Client: The target is an IS6 family transposase from the Bacillus cereus group: MKYFKGNQFKQNIILIAVGYYCRFSLSYRDVSETLKECGVSVHPTTVIHWVHEYGNLIYQMWKKKDKSTDLLGI

The starting antibody Fv, numbered sequentially along each chain, is: VH: QVQLQESGPGLVKPSETLSLTCTVSGGPVRFSIWSWIRQPPGKGLEWIGYIDLFETPNYNPSLKSRVTISVDTAKNQFSLNLNSVTAADTAVYYCARIKVIFTESDTETRTFAVWGQGTPVTVSS VL: DIVMTQSPLSLPVTPGEPASMSCRSSQSLEDDDGDNFLDWYLQKPGQSPQLLIYLASTRASGVSDRFSGSGSGTNFTLKISRVEAEDVGVYYCMQHYDDLLTFGPGTKVDIK

Folding the sequences together gives this model.
Amino acid sequence: MKYFKGNQFKQNIILIAVGYYCRFSLSYRDVSETLKECGVSVHPTTVIHWVHEYGNLIYQMWKKKDKSTDLLGI
Amino acid sequence: QVQLQESGPGLVKPSETLSLTCTVSGGPVRFSIWSWIRQPPGKGLEWIGYIDLFETPNYNPSLKSRVTISVDTAKNQFSLNLNSVTAADTAVYYCARIKVIFTESDTETRTFAVWGQGTPVTVSS
Amino acid sequence: DIVMTQSPLSLPVTPGEPASMSCRSSQSLEDDDGDNFLDWYLQKPGQSPQLLIYLASTRASGVSDRFSGSGSGTNFTLKISRVEAEDVGVYYCMQHYDDLLTFGPGTKVDIK
């Protein structure tokens, strides 16, 4: 299922980042540090932008128990 | 830091499947972006594909019909299968980790920051 | 598909002197924000490739400031301000503008 328009590669990273923020109540800095261990360097302010822009979409996905949320390690 | 080591048979017969494994140390294989690259003798580098954080593969269109990249979290490895090989598939095969850097303009890189040592594979009768 | 070319394919160099090589793409690698999705790699004899430059002009960590990248759109240049013997090898450009990752054919740098 395609959740956003545009680049699939970037969208998958955003899904993971916002998913961690919403599911595990991590700070933006904690999400940024978690992504760094994945080989993804991103500033916490960029994570804030992603949560603001995509948070509702990803929450609705999670609420529906979409298969994509299984890959977040929930 | 993360270190990568390729392994697999050095000789494969034509029409068979080439199977290679990359063992990851210094970090978990899950939640990273992994790639395979190859280099035929005396020739340049050719990207084979990567598998992203969501385990979504992206393959070079020239190889797409024959290639599978997968992850084995239990063994902390990722792998390459290339079906129906010919002499043209003779190459040194590298595994690599993709590093992603988001710029201030929210633009992402995809760079091969960590490479394995490479493993030579010959396709011959 | 984006086609990458490099010139010259063979570049004989003299230690202590500057060197320059080019990379060209069949389509612009520049996005709306002005970022150019072009990296440079060096493969020294008998070694795996190593990242030198990413996003056309940013040096990777630990890379000597003798290396500089420039260019935009479809034309890119890698320069070595003073060649050293350790700089011998094949230099590859690689594009990652689209969903694919495409290397150029390489520029082989050798001592004269």

Where do they meet?

Consultant: At a largely helical patch including target Phe9, Ile13 and Trp50, beside a loop spanning Gly39 to Val42. The heavy-chain CDRs make the contacts. All structures and outcomes here are computed and would need experimental confirmation.

Client: If we introduce heavy-chain K99E and light-chain H96N, should we expect improvement?

Consultant: No, expect no meaningful change. Lys99 only grazes target Gly39, whereas Glu99 forms a salt bridge with Lys36 and a hydrogen bond to Ser41. But the pose shifts, costing heavy-chain Asp52 its hydrogen bond to target Asn12, so gains and losses may cancel. Neither light-chain residue makes lasting contact.

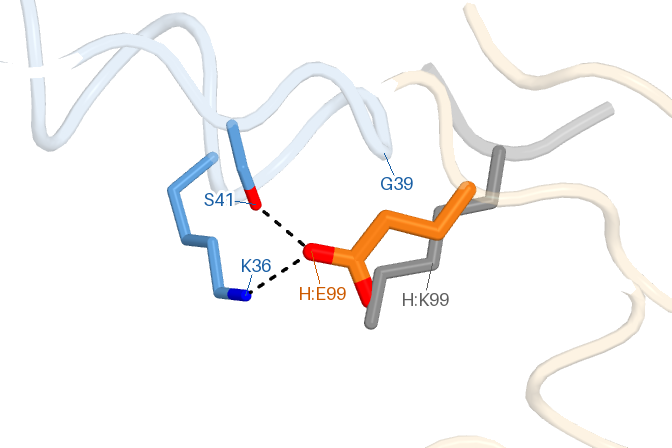
Heavy-chain K99E near target Lys36, Gly39 and Ser41, with the old side chain gray, the new orange and target residues blue. Each close-up shows one of several predicted models, with close polar atoms joined by dashes; the text follows the consensus of the predictions, so the two can differ.

Client: Which way does affinity move with heavy-chain I101V and R110Y?

Consultant: Sharply downward, the predictions say. Ile101 rests against target Ser41 and Arg110 against Phe9. The variant has no reliable placement, so I cannot say which substitution hurts.

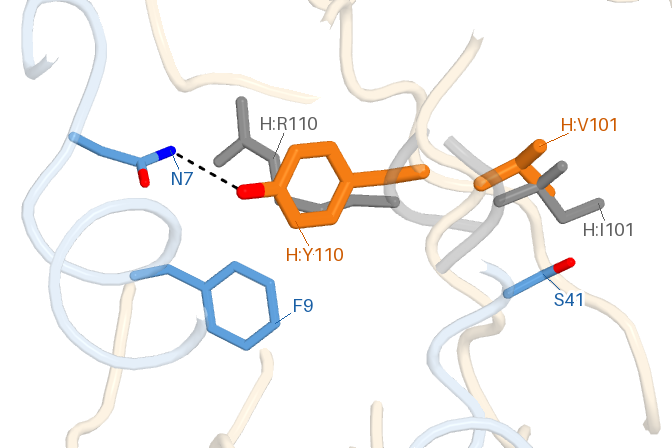
Heavy-chain R110Y and I101V with target Asn7, Phe9 and Ser41.

Client: Do heavy-chain F31W and V100I make a weaker binder?

Consultant: Yes, much weaker in prediction. Phe31 is peripheral, but Val100 nestles against target Phe9, Ile13 and Val40 while its backbone bonds to Gly39 and Ser41. Extra bulk might disturb that fit, though no dependable pose emerges to show it.

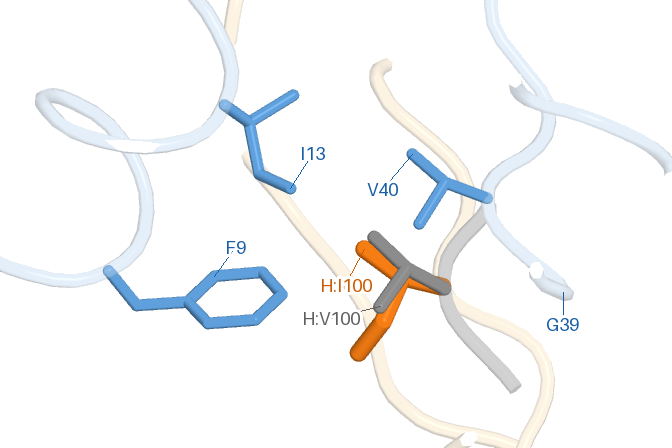
Heavy-chain V100I with target Phe9, Ile13, Gly39 and Val40.

Client: I claim heavy-chain R30L with F31G beats the incumbent. Agree?

Consultant: Disagree; it is predicted to bind worse. Position 30 stays off the target. Phe31 brushes target Tyr20 and Cys38, Gly31 only Cys38, and the pose shifts. Glycine's flexibility may loosen CDR-H1.

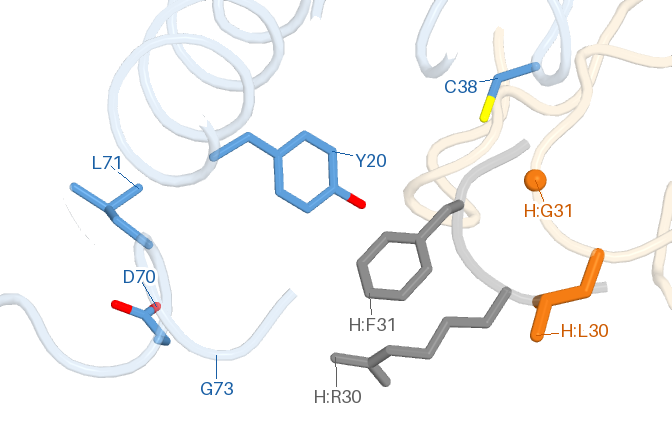
Heavy-chain F31G and R30L with target Tyr20, Cys38 and Leu71.

Client: Should we expect improvement from heavy-chain R30G, L53M and T56N?

Consultant: No, expect a decline. Leu53 lies against target Ile16 and Cys38, while Met53 meets Phe9 instead. Position 56 loses its faint touch on Asn12, and position 30 remains uninvolved. Heavy-chain Val100 also leaves target Ile13, but no single cause stands out.

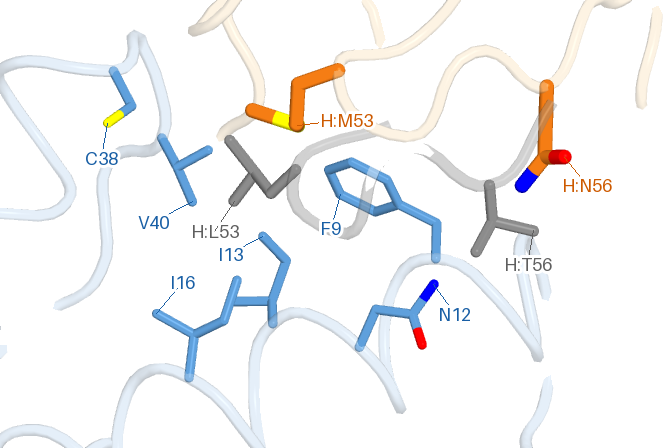
Heavy-chain L53M and T56N with target Phe9, Asn12, Ile16 and Cys38.

Client: Where does affinity go with heavy-chain L53F, V100Q and E108F?

Consultant: Far downward, as modelled, with no trustworthy pose. Polar glutamine seems ill suited to Val100's nonpolar surroundings, and phenylalanine cannot reproduce Glu108's hydrogen bond to target Asn7. The larger ring at 53 could contribute too.

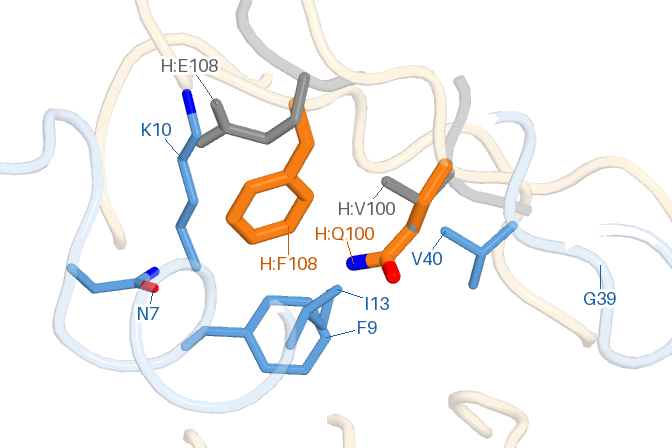
Heavy-chain V100Q and E108F with target Asn7, Phe9, Lys10 and Val40.

Client: Is binding weaker with heavy-chain F31L and I33S plus light-chain H96N?

Consultant: Not weaker; it is predicted to be stronger, and this becomes the incumbent. Leu31 settles against target Cys38, which Phe31 only skims. Ser33 gives up Ile33's contact with Phe9, and light-chain Asn96 stays clear. The pose shifts, bringing heavy-chain Leu53 onto Phe9 and Phe54 onto Phe9 and Ile13. Those contacts also appear in a worse variant, so they cannot alone explain the gain.

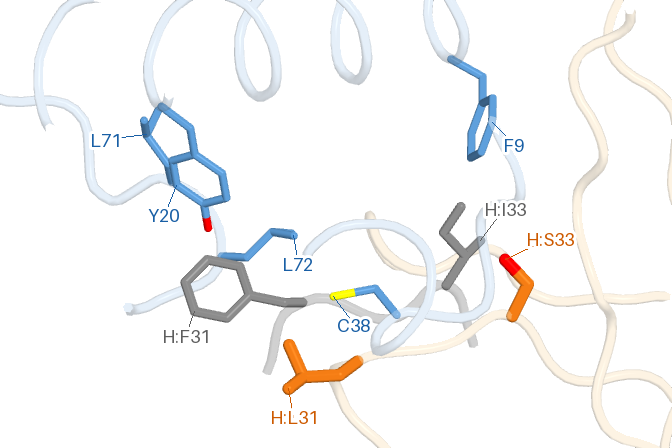
Heavy-chain F31L and I33S with target Phe9, Tyr20 and Cys38.

Client: My claim is that heavy-chain R30S with I98D improves on that. Agreed?

Consultant: No, computed binding is far worse. Position 30 still makes no lasting contact, and both Ile98 and Asp98 merely skirt target Gly39. The contacts explain little; perhaps a charge replacing isoleucine unsettles CDR-H3.

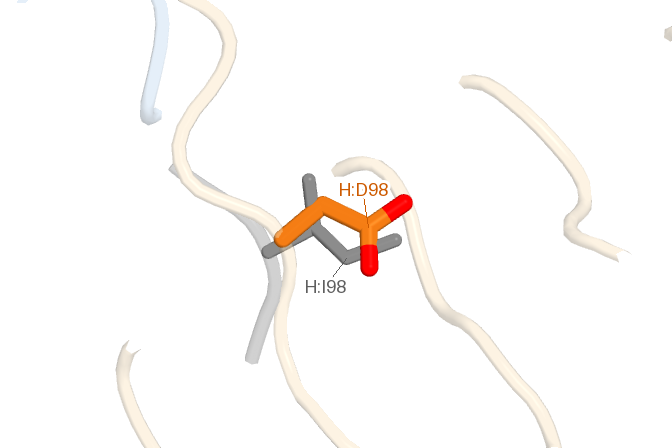
Heavy-chain I98D, with no target residue close enough to be drawn.

Client: If we introduce heavy-chain F102I and D106L, should the binder improve?

Consultant: No, expect a large decline. Phe102 spans target Phe9, Lys10, Ile13, Val40, Val42 and Trp50; Ile102 reaches only Ile13, Val40 and Trp50. Leu106 forfeits Asp106's salt bridge to Lys10 and hydrogen bond to Trp50. Their backbone bonds survive, suggesting that the side chains matter.

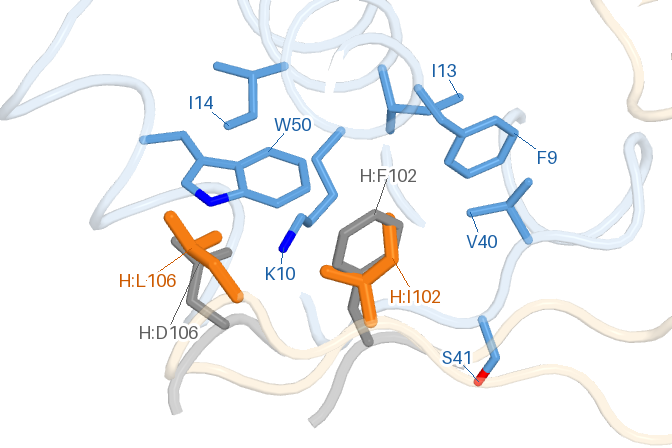
Heavy-chain F102I and D106L with target Phe9, Lys10, Ile13, Val40 and Trp50.

Client: Which direction does affinity take with heavy-chain R30L, S32G and F54R?

Consultant: Steeply downward in prediction, without a credible pose. Arg30 and Ser32 make little or no contact, but Phe54 covers target Phe9, Asn12, Ile13 and Ile16. Arginine's charge probably suits that mostly nonpolar surface poorly, though the other substitutions may share the blame.

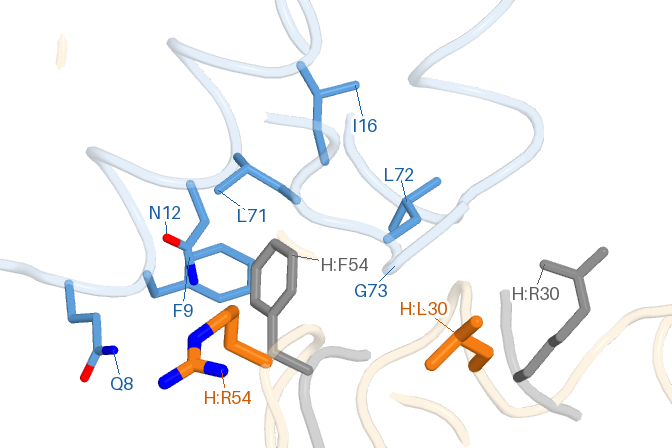
Heavy-chain F54R and R30L with target Phe9, Asn12, Ile16 and Leu72.

Client: Would heavy-chain R30G, K99R and F102L weaken binding?

Consultant: Yes, greatly, according to the predictions. Gly30 stays off the target and Arg99 leans more firmly on target Ser41, but Leu102 loses Phe9 and Lys10, as Ile102 does. Heavy-chain Asp106 also loses its backbone bond to Lys10. Aliphatic side chains apparently lack the ring's reach.

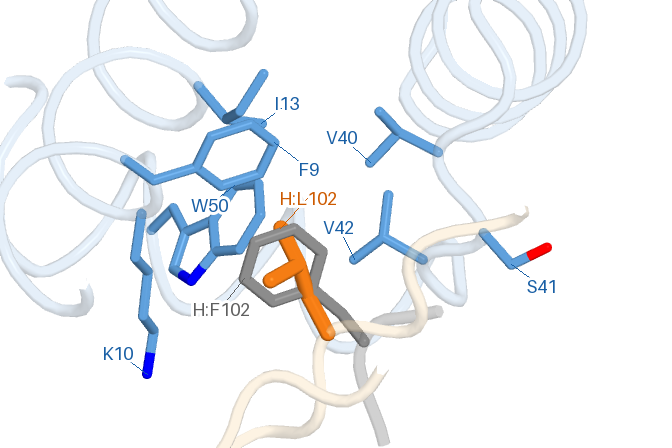
Heavy-chain F102L with target Phe9, Lys10, Ile13, Val42 and Trp50.

Client: Suppose I claim heavy-chain P28S, L53M and T107D beat the incumbent?

Consultant: I disagree; predicted binding is about equal, so the incumbent stays. Met53 touches target Phe9 just as Leu53 does, and positions 28 and 107 make no lasting contact before or after.

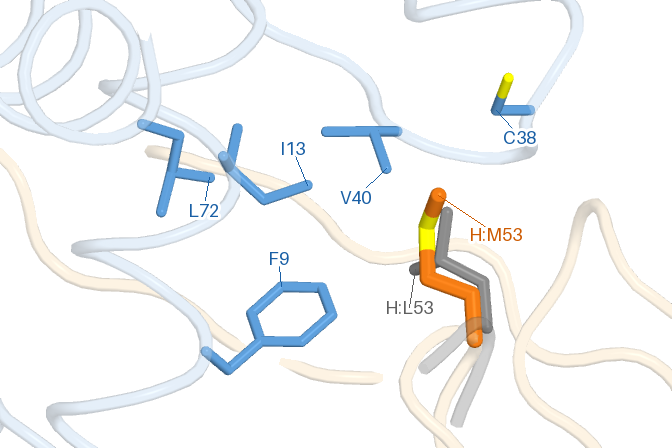
Heavy-chain L53M with target Phe9, Ile13 and Cys38.

Client: Should we expect improvement from heavy-chain L53M with light-chain Y97D?

Consultant: Yes, improvement is expected, and this becomes the incumbent. Met53 now extends beyond target Phe9 to Ile13 and Cys38, although heavy-chain Leu31 leaves Cys38. Flexible methionine may fill this nonpolar space better, yet it brings no gain in the earlier combinations. Light-chain position 97 makes no lasting contact either way, but could act indirectly.

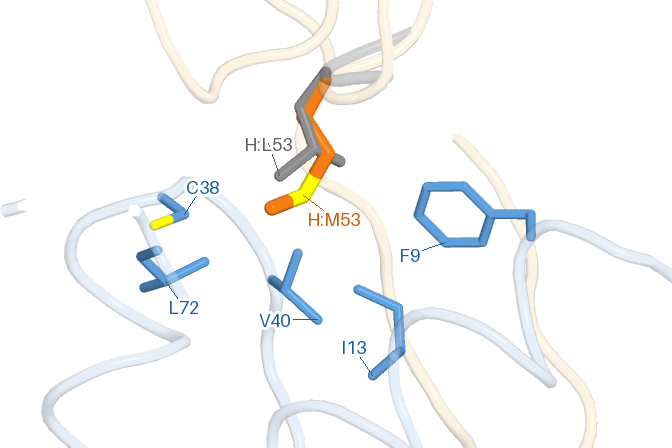
Heavy-chain L53M with target Phe9, Ile13, Cys38 and Val40.

Client: Which way does affinity move with heavy-chain D52E and I101E?

Consultant: Far downward, as computed. Glu52 keeps Asp52's contact with target Phe9, and Glu101 sits closer against Ser41 than Ile101 does. However, heavy-chain Met53 loses Ile13, Val100 loses Val40, and Asp106 no longer rests on Trp50. The substitutions may be straining neighboring contacts.

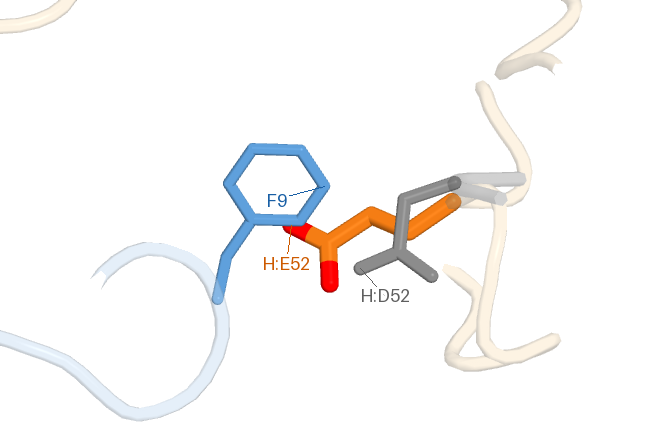
Heavy-chain D52E with target Phe9.

Client: Do heavy-chain F54L and R97K give a weaker binder?

Consultant: Yes, far weaker in prediction. Leu54 retains only target Asn12 from Phe54's patch, and Lys97 loses Arg97's hydrogen bond to the Glu37 backbone. The pose shifts, and heavy-chain Met53 leaves Phe9 and Ile13. Both substitutions look conservative, but ring area and arginine's reach probably count here.

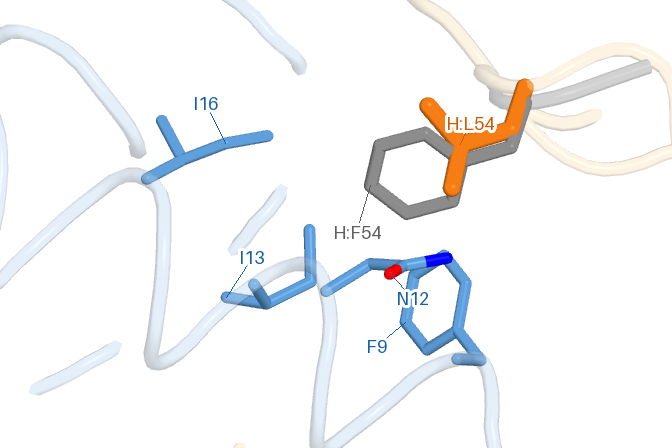
Heavy-chain F54L with target Phe9, Asn12, Ile13 and Ile16.

Client: Which design is best overall?

Consultant: The one carrying heavy-chain F31L, I33S and L53M with light-chain H96N and Y97D. Its interface is confidently modelled, and it is predicted to bind far better than the start: VH: QVQLQESGPGLVKPSETLSLTCTVSGGPVRLSSWSWIRQPPGKGLEWIGYIDMFETPNYNPSLKSRVTISVDTAKNQFSLNLNSVTAADTAVYYCARIKVIFTESDTETRTFAVWGQGTPVTVSS VL: DIVMTQSPLSLPVTPGEPASMSCRSSQSLEDDDGDNFLDWYLQKPGQSPQLLIYLASTRASGVSDRFSGSGSGTNFTLKISRVEAEDVGVYYCMQNDDDLLTFGPGTKVDIK

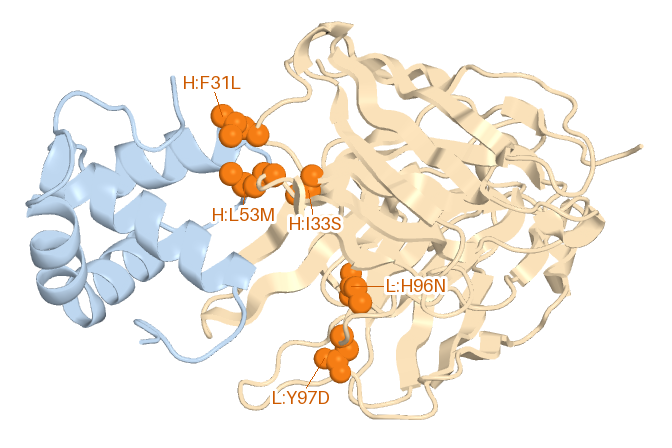
The whole final complex, target pale blue and binder pale orange, with side chains that differ from the start as orange spheres.

Client: What does this target want from a binder?

Consultant: The predictions favor nonpolar coverage of target Phe9 and Ile13, with heavy-chain aromatic rings at 54 and 102, compact valine at 100 and, in the right context, methionine at 53. The backbones of heavy-chain 100 and 102 pair with the target loop at Gly39 and Ser41. Around that core, they favor heavy-chain Asp106 for target Lys10 and Trp50, Arg97 for the Glu37 backbone, and Glu108 for Asn7. At the edge, heavy-chain Leu31 rests on target Leu72.

They disfavor replacing either ring, enlarging heavy-chain Val100, removing those polar partners, or putting acids at heavy-chain 98 or 101. Since substitutions always come in groups, each of these preferences is an inference.